Client: The target is UPF0145 protein Spiaf_0962: MILVNTDFISGKQLDTLGIVKGTTVQSKHLGSDIMASFKTIVGGQLEGYTEMLNNARALATKRMVAEAEELGADGVINIRYYSSSITRNAAEVVVYGTAVKFG

The starting nanobody, numbered sequentially along its chain, is: QVQLVESGGGLVQAGGSLRLSCAASGSIALVWQVGWYRQAPGKQRELVAAILATDKIGYADSVKGRFTLSRDNAKNTVYLQMNSLKPEDTAVYYCNVQDEGNYWGQGTQVTVSS

Modelled complex:
């Protein structure tokens, strides 16, 4: 699956399949969830916040890709990430794009 | 309804090996973020190993180098290979999947005799 933020993929003609998206919300489980427990075994408070953000983006992206795969896509173009405040141990990440098939 | 099924526990002598499996069934989409926990009698449940959506893997110090976590996304299954087992590894082992909900399996007993 090819993922880009451009509206084209080099050397490909594209057929539009539709909008696909993925969302992650983690604020309600941080005290007892896997991410909080994982931080205690790898250490590092700054690394913990970075890990939380990276994980939220990875999960949202994987959900978007699963949606694109259900449509039979070869790629997703025009990818955009939207994120809300995480300063209270909460992360909301939305990723969306246009699923496409090669012509 | 979401179900997680652990398997592979049993009785083993110290120094032996076991491989635990956690298979997801029902409406769980994928096992992208999974933790293995254990709980010995009278003790709190503790995280033993976890894999994150970034594919980063972490281990508790007590099992590092002896336990190996792996994931088979095509089968919605996570494995915990436990080598060089010690009596102190005796516990009920649980898998936990975090998605939009928080899901636990029923647990599988691991007993390590000296």
């Amino acid at each position: 699956m090819i993922l880009v933020n451009t509206d084209f993929i080099s050397g490909k003609q594209l057929d539009t399949l539709g909008i696909v998206k993925g969302t992650t919300v983690q604020s309600k489980h941080l005290g007892s969830d896997i991410m909080a427990s994982f931080k205690t075994i790898v250490g590092g408070q700054l690394e913990g916040y970075t890990e939380m953000l990276n994980n939220a983006r990875a999960l949202a992206t994987k959900r978007m890709v699963a949606e694109a795969e259900e449509l039979g896509a070869d790629g997703v173009i025009n990818i955009r990430y939207y994120s809300s405040s995480i300063t209270r141990n909460a992360a909301e990440v939305v990723v969306y794009g246009t699923a496409v098939k090669f012509g | 309804q979401v179900q997680l099924v652990e398997s592979g526990g049993g009785l083993v002598q110290a120094g032996g090996s076991l491989r635990l499996s956690c298979a997801a069934s029902g409406s769980i989409a994928l096992v992208w973020q999974v933790g293995w926990y254990r709980q010995a009698p009278g003790k709190q449940r503790e995280l033993v190993a976890a894999i994150l959506a970034t594919d980063k893997i972490g281990y508790a110090d007590s099992v590092k180098g002896r336990f190996t976590l792996s994931r088979d996304n095509a089968k919605n299954t996570v494995y915990l290979q436990m080598n060089s087992l010690k009596p102190e590894d005796t516990a009920v082992y649980y898998c936990n999947v975090q998605d939009e909900g928080n899901y636990w399996g029923q647990g599988t007993q691991v007993t390590v005799s000296s």

Consultant: Every structure and outcome here comes from comparing computed models, and none is measured.

Client: The first trial is Thr54Arg, in CDR2, where the threonine rests against target Asn54 and Asn55. Is complex formation favoured or disfavoured?

Consultant: Disfavoured, the prediction says. The variant has no reliable placement, so I can only infer that arginine is too long for this spot. The starting sequence remains the working design.

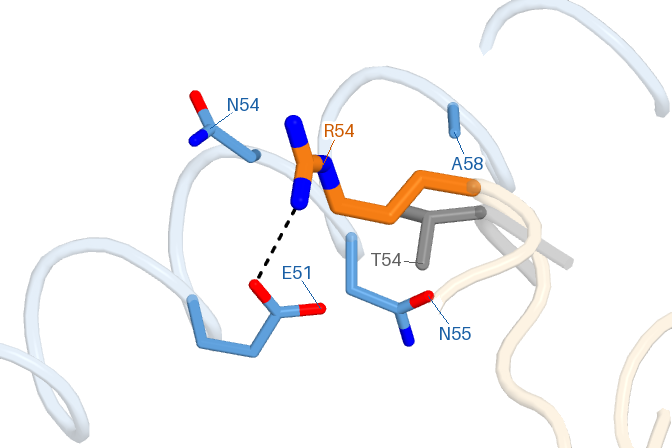
Thr54Arg near target Asn54 and Asn55, with the old side chain gray, the new one orange and target residues blue. These views use one predicted model apiece and draw its polar contacts as dashes; only those that persist from model to model count as bonds in the text.

Client: Binder Trp32, in CDR1, touches target Leu59, Lys62 and Arg63. Binder Gln98, in CDR3, touches target Asp33 and Ile34, hydrogen bonding to the latter's backbone. With Trp32Tyr and Gln98Asn together, would the complex be more or less stable?

Consultant: About equally stable in the model, so neither is kept. Tyrosine covers the same residues, while asparagine still touches target Ile34 and hydrogen bonds to target Ser32. Each probably preserves enough of the original chemistry.

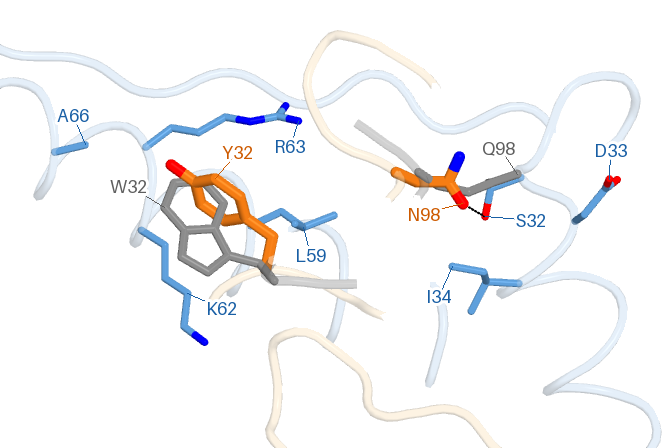
Trp32Tyr and Gln98Asn with target Ser32, Ile34, Leu59, Lys62 and Arg63.

Client: Binder Gly35, in CDR1, grazes target Ile34, and binder Leu52, in CDR2, lies against target Met35 and Phe38. Before I order Gly35Thr with Leu52Tyr, do they hurt binding?

Consultant: No, they are predicted to help, and both enter the working design. The binder shifts, and its Tyr52 hydrogen bonds to target Ser37 while meeting Phe38 and Ile41. A ring with a hydroxyl seems suited to this partly polar helix face. Binder Thr35 makes no lasting contact, though this trial cannot separate the two mutations.

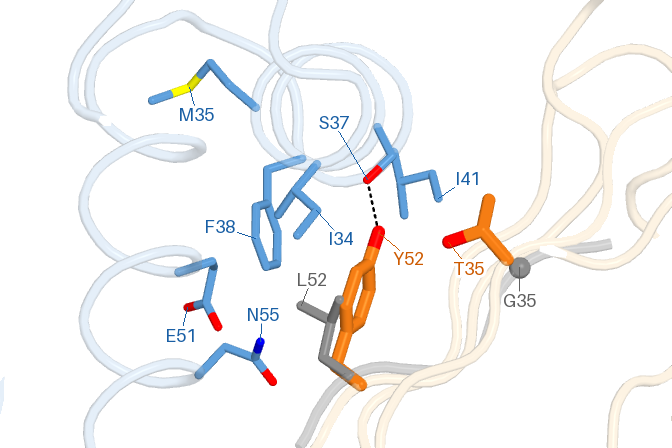
Leu52Tyr and Gly35Thr with target Ile34, Ser37, Phe38 and Ile41.

Client: Binder Gln33, in CDR1, hydrogen bonds to target Asn55. What is the impact of Gln33Lys on binding strength?

Consultant: Predicted strength increases, and the mutation is carried forward. The lysine leans on target Ile34, while binder Trp32 gains contact with target Met52, and binder Tyr52 with target Asn55. No salt bridge appears, so the benefit may come from lysine's hydrocarbon stem and the resettling of its neighbours.

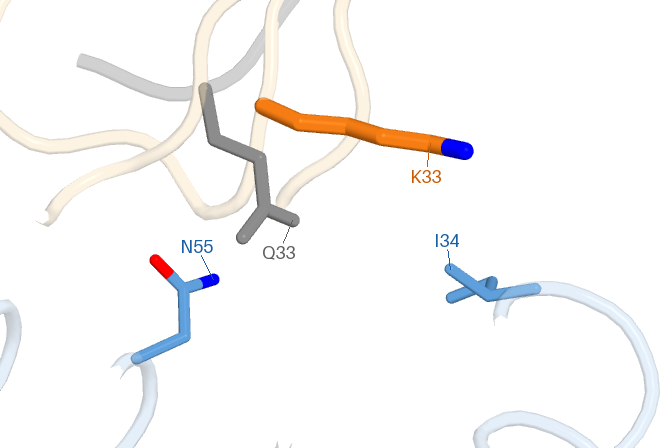
Gln33Lys with target Ile34 and Asn55.

Client: Binder Thr54 now touches target Asn54 and Asn55, with a backbone hydrogen bond to the latter. Does Thr54Leu favour or disfavour the complex?

Consultant: It strongly disfavours it in the prediction, and threonine stays. No dependable binding arrangement emerges. Leucine may be too bulky or too greasy beside those asparagines.

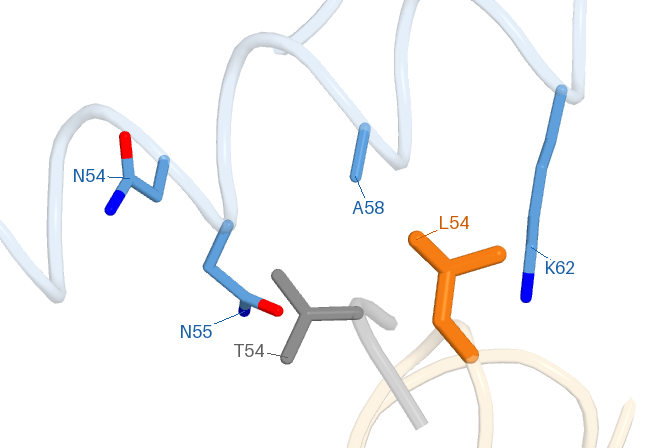
Thr54Leu, overlaid on the earlier design's pose, near target Asn54, Asn55 and Ala58.

Client: Binder Gly58, in CDR2, only brushes target Phe38. If Gly58Phe went in, would the complex be more or less stable?

Consultant: About equally stable, as computed. The new ring does meet target Phe38, but that apparently adds little, so the working design keeps glycine.

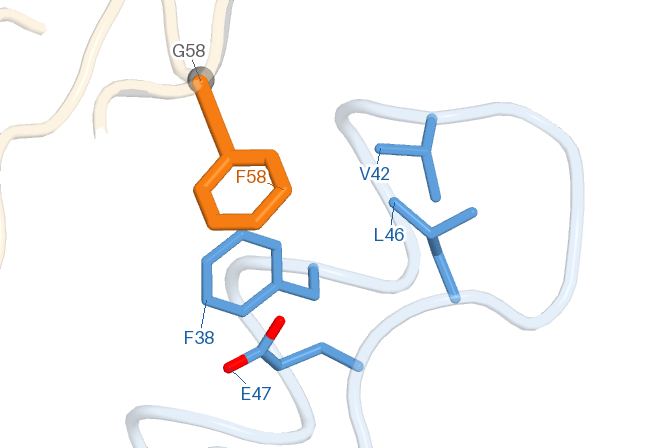
Gly58Phe with target Phe38 and Val42.

Client: Binder Asp99, in CDR3, forms a salt bridge with target Arg63. Before Asp99Asn goes on the order sheet, does it hurt binding?

Consultant: No, it is predicted to be essentially neutral, and is not adopted. Asparagine hydrogen bonds to target Arg63 and binder Glu100 takes over the salt bridge, although binder Leu30 loses its backbone bond to that arginine. The neighbouring acid probably compensates for the missing charge.

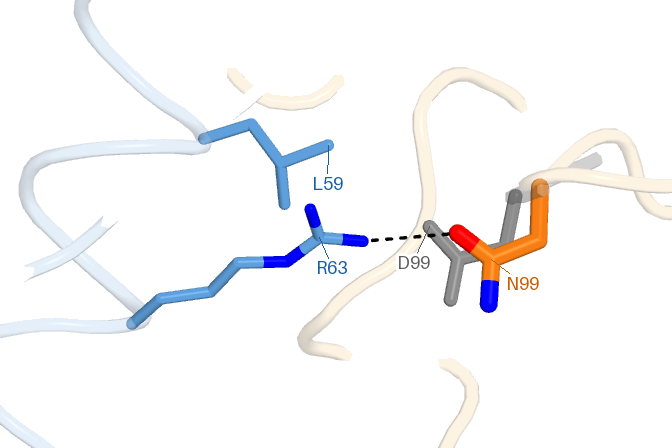
Asp99Asn with target Leu59 and Arg63.

Client: Binder Lys56, in CDR2, lies against target Glu51 in a salt bridge, and binder Asp99 still pairs with target Arg63. Identify the impact of Lys56Trp plus Asp99His.

Consultant: Expected binding strength drops sharply, and both are discarded. The model cannot place this variant with confidence. Losing both charge pairs could be responsible, as could tryptophan's bulk, but neither mutation can be blamed alone.

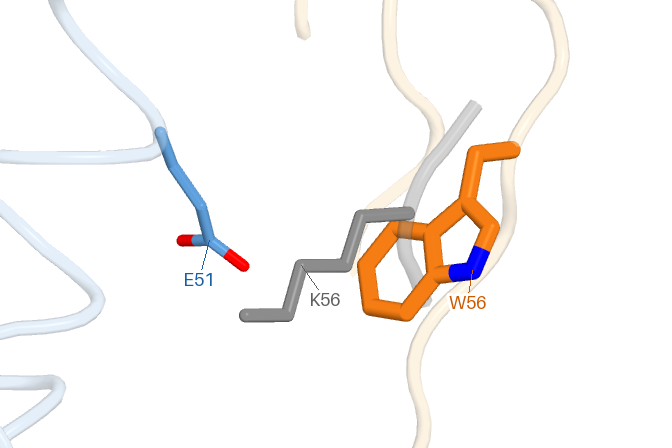
Lys56Trp with target Glu51.

Client: Is complex formation favoured or disfavoured by Lys56Arg, replacing that same partner of target Glu51?

Consultant: Neither, in the prediction, so lysine stays. Arginine preserves both the packing and the salt bridge, suggesting that either positive side chain serves.

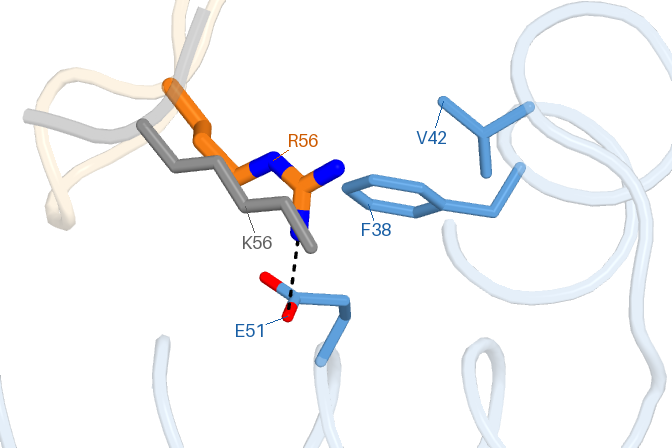
Lys56Arg with target Phe38, Val42 and Glu51.

Client: Thr54Val changes the threonine beside target Asn54 and Asn55. Would the complex be more or less stable?

Consultant: Much less stable, by prediction, and it is dropped. There is no trustworthy pose to inspect. Valine has nearly threonine's shape, with a methyl replacing the hydroxyl, so the hydroxyl probably matters, though the contacts do not show how.

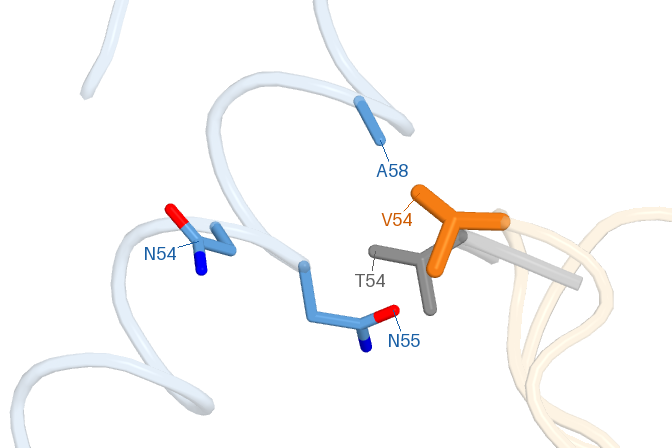
Thr54Val, overlaid on the earlier design's pose, near target Asn54, Asn55 and Ala58.

Client: In the working design, binder Tyr52 rests on target Asn55. Before I order Tyr52Phe, does it hurt binding?

Consultant: No, the computed effect is essentially neutral, and tyrosine remains. Phenylalanine settles against target Ile34, Ser37, Phe38 and Ile41, while binder Lys33 hydrogen bonds to that serine. The ring therefore seems more important than its hydroxyl.

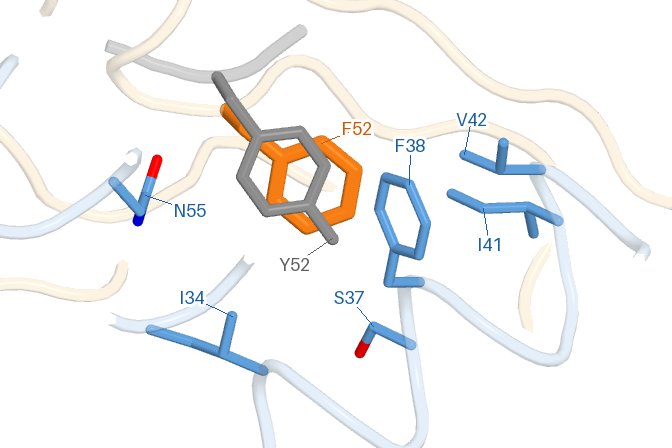
Tyr52Phe with target Ile34, Ser37, Phe38, Ile41 and Asn55.

Client: What does Thr54Ser do to binding strength, at the contact with target Asn54 and Asn55?

Consultant: Predicted strength decreases greatly, with no convincing placement, so threonine is retained. Serine keeps the hydroxyl but lacks the methyl. Taken with valine, leucine and arginine, this suggests that the site needs both groups on a compact side chain, perhaps to hold the loop's shape.

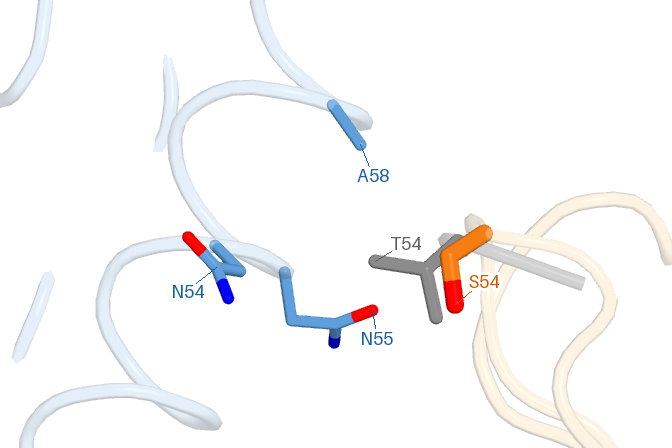
Thr54Ser, overlaid on the earlier design's pose, near target Asn54, Asn55 and Ala58.

Client: Binder Thr35 has no persistent target contact. Is complex formation favoured or disfavoured by reverting it with Thr35Gly?

Consultant: Favoured in the model, so glycine returns to the working design. It makes no steady contact either, so the effect is probably indirect. Binder Lys33 gains target Ser37, and the binder's framework Leu47 gains target Thr40. Binder Glu100 replaces Asp99 opposite target Arg63, while some packing against target Met52 and Asn55 is lost. This points to Leu52Tyr as the useful half of the earlier pair.

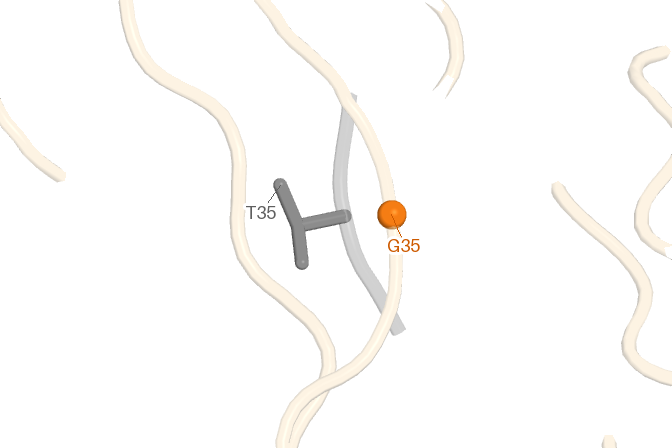
Thr35Gly, with no target residue near enough to draw.

Client: Binder Lys56 still pairs with target Glu51. If Lys56Arg went into this updated design, would the complex be more or less stable?

Consultant: Modelled stability is about equal, and lysine stays. Arginine again holds the salt bridge, as its charge would suggest.

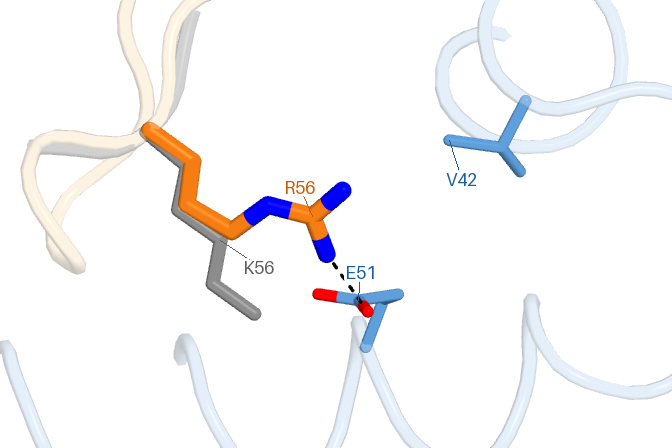
Lys56Arg with target Val42 and Glu51.

Client: Lys56Asn puts a neutral residue in place of that partner of target Glu51. Before I order it, does binding suffer?

Consultant: No, little change is predicted, and it is not taken forward. Asparagine has no stable contact with the target, so this salt bridge looks dispensable. Losing it is thus unlikely to explain, by itself, the result for Lys56Trp with Asp99His.

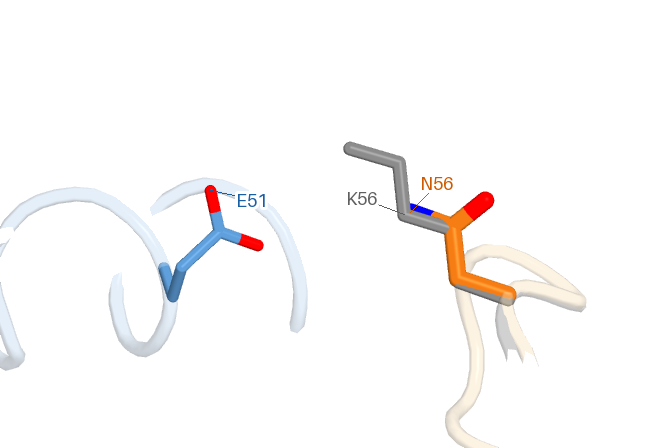
Lys56Asn with target Glu51.

Client: Binder Tyr52 now hydrogen bonds to target Ser37 and touches Phe38, Ile41 and Asn55. Binder Ala53 sits against target Ala58 and Leu59, its backbone bonding to target Asn55 and Lys62. Identify the impact of Tyr52Glu with Ala53Pro.

Consultant: Computed binding strength falls steeply, and neither is kept. The binder shifts, and its Glu52 lies near target Glu51, where like charges probably repel, with the ring's hydrophobic contacts gone. Proline, which has no backbone amide hydrogen, keeps the packing but loses the bond to target Asn55. Either mutation, or both, could be responsible.

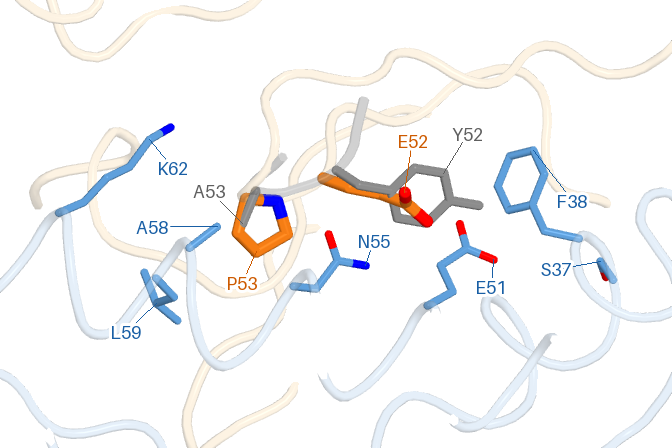
Ala53Pro and Tyr52Glu with target Phe38, Glu51, Asn55, Leu59 and Lys62.

Client: Ala53Asn alone changes that alanine against target Ala58 and Leu59. Is complex formation favoured or disfavoured?

Consultant: Heavily disfavoured, according to the prediction, so alanine stays. Asparagine keeps the backbone bond to target Lys62 but loses the packing and the bond to target Asn55. Binder Trp32 and Lys33 also lose contacts. A larger, polar side chain probably cannot sit so close to this helix.

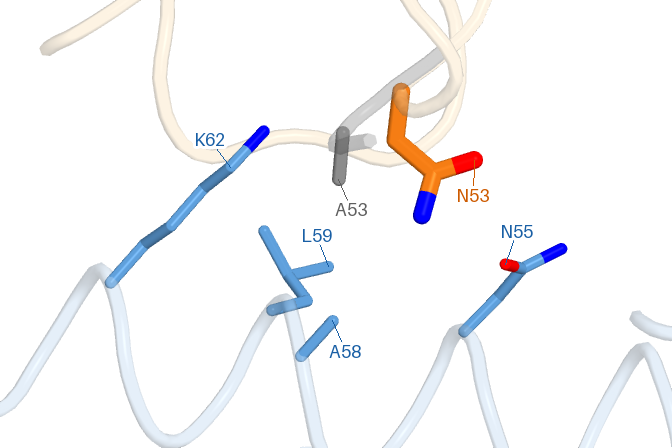
Ala53Asn with target Asn55, Ala58, Leu59 and Lys62.

Client: Binder Trp32 now nestles among target Thr24, Gln26, Leu30, Ile34, Ala56 and Leu59, with a backbone bond to target Asn55. Would Trp32His make the complex more or less stable?

Consultant: It is expected to be about equally stable, and tryptophan remains. Histidine gives up target Gln26 and Ala56 but holds the rest, so a smaller ring appears sufficient.

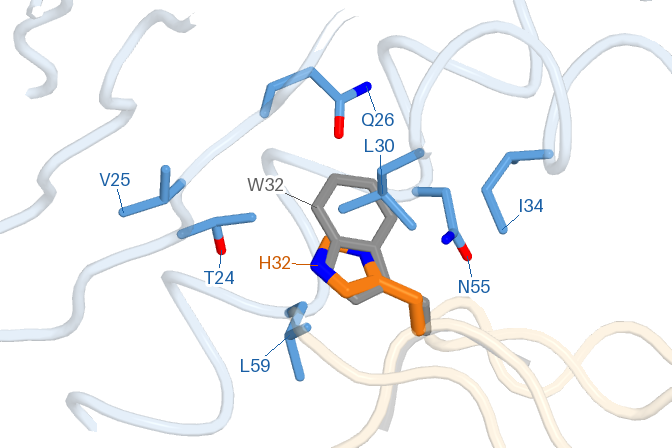
Trp32His with target Thr24, Leu30, Ile34, Asn55 and Leu59.

Client: Tyr52Asp replaces the ring touching target Ser37, Phe38, Ile41 and Asn55. Before it goes on the order sheet, does it hurt binding?

Consultant: Yes, predicted binding suffers badly, and tyrosine stays. The model finds no reliable pose. Aspartate probably cannot cover the hydrophobic patch and may be repelled by target Glu51, in keeping with the glutamate variant.

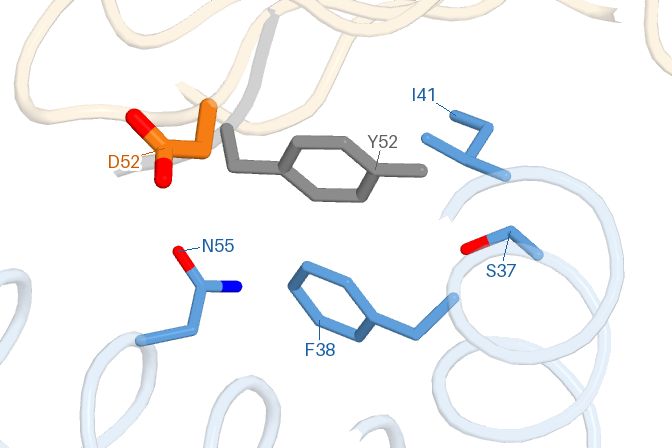
Tyr52Asp, overlaid on the earlier design's pose, near target Ser37, Phe38, Ile41 and Asn55.

Client: Which design comes out best overall?

Consultant: The working design with Gln33Lys and Leu52Tyr as its only differences from the start. It is predicted to be far better than the starting nanobody, with moderate confidence in its interface. Its sequence is: QVQLVESGGGLVQAGGSLRLSCAASGSIALVWKVGWYRQAPGKQRELVAAIYATDKIGYADSVKGRFTLSRDNAKNTVYLQMNSLKPEDTAVYYCNVQDEGNYWGQGTQVTVSS

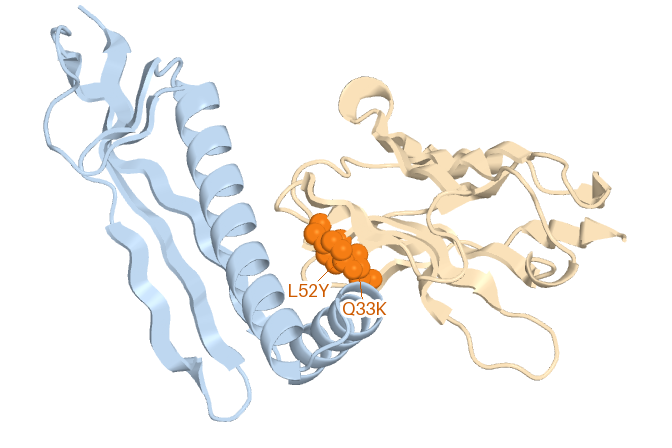
The final complex, with the target pale blue, the binder pale orange and the binder's Lys33 and Tyr52 side chains as orange spheres.

Client: So what does this target want from a binder?

Consultant: The predictions favour a close fit of CDR2 and CDR1 against the target's helices. Binder position 52 does best with an aromatic ring, tyrosine or phenylalanine, over target Ser37, Phe38 and Ile41. Position 53 suits a small alanine against target Ala58 and Leu59, with its backbone free to hydrogen bond. Position 54 prefers threonine to every replacement tried, even its closest relatives. In CDR1, the models favour lysine at 33, lying along target Ile34 and Ser37, and tolerate different rings at 32.

The salt bridges look more forgiving, since binder Lys56 or Asp99 can each become asparagine at little predicted cost. An extra ring at binder position 58 brings no clear gain. The predictions argue against an acid at 52, a larger polar residue at 53, replacing Thr54, threonine in place of Gly35, and combining Lys56Trp with Asp99His.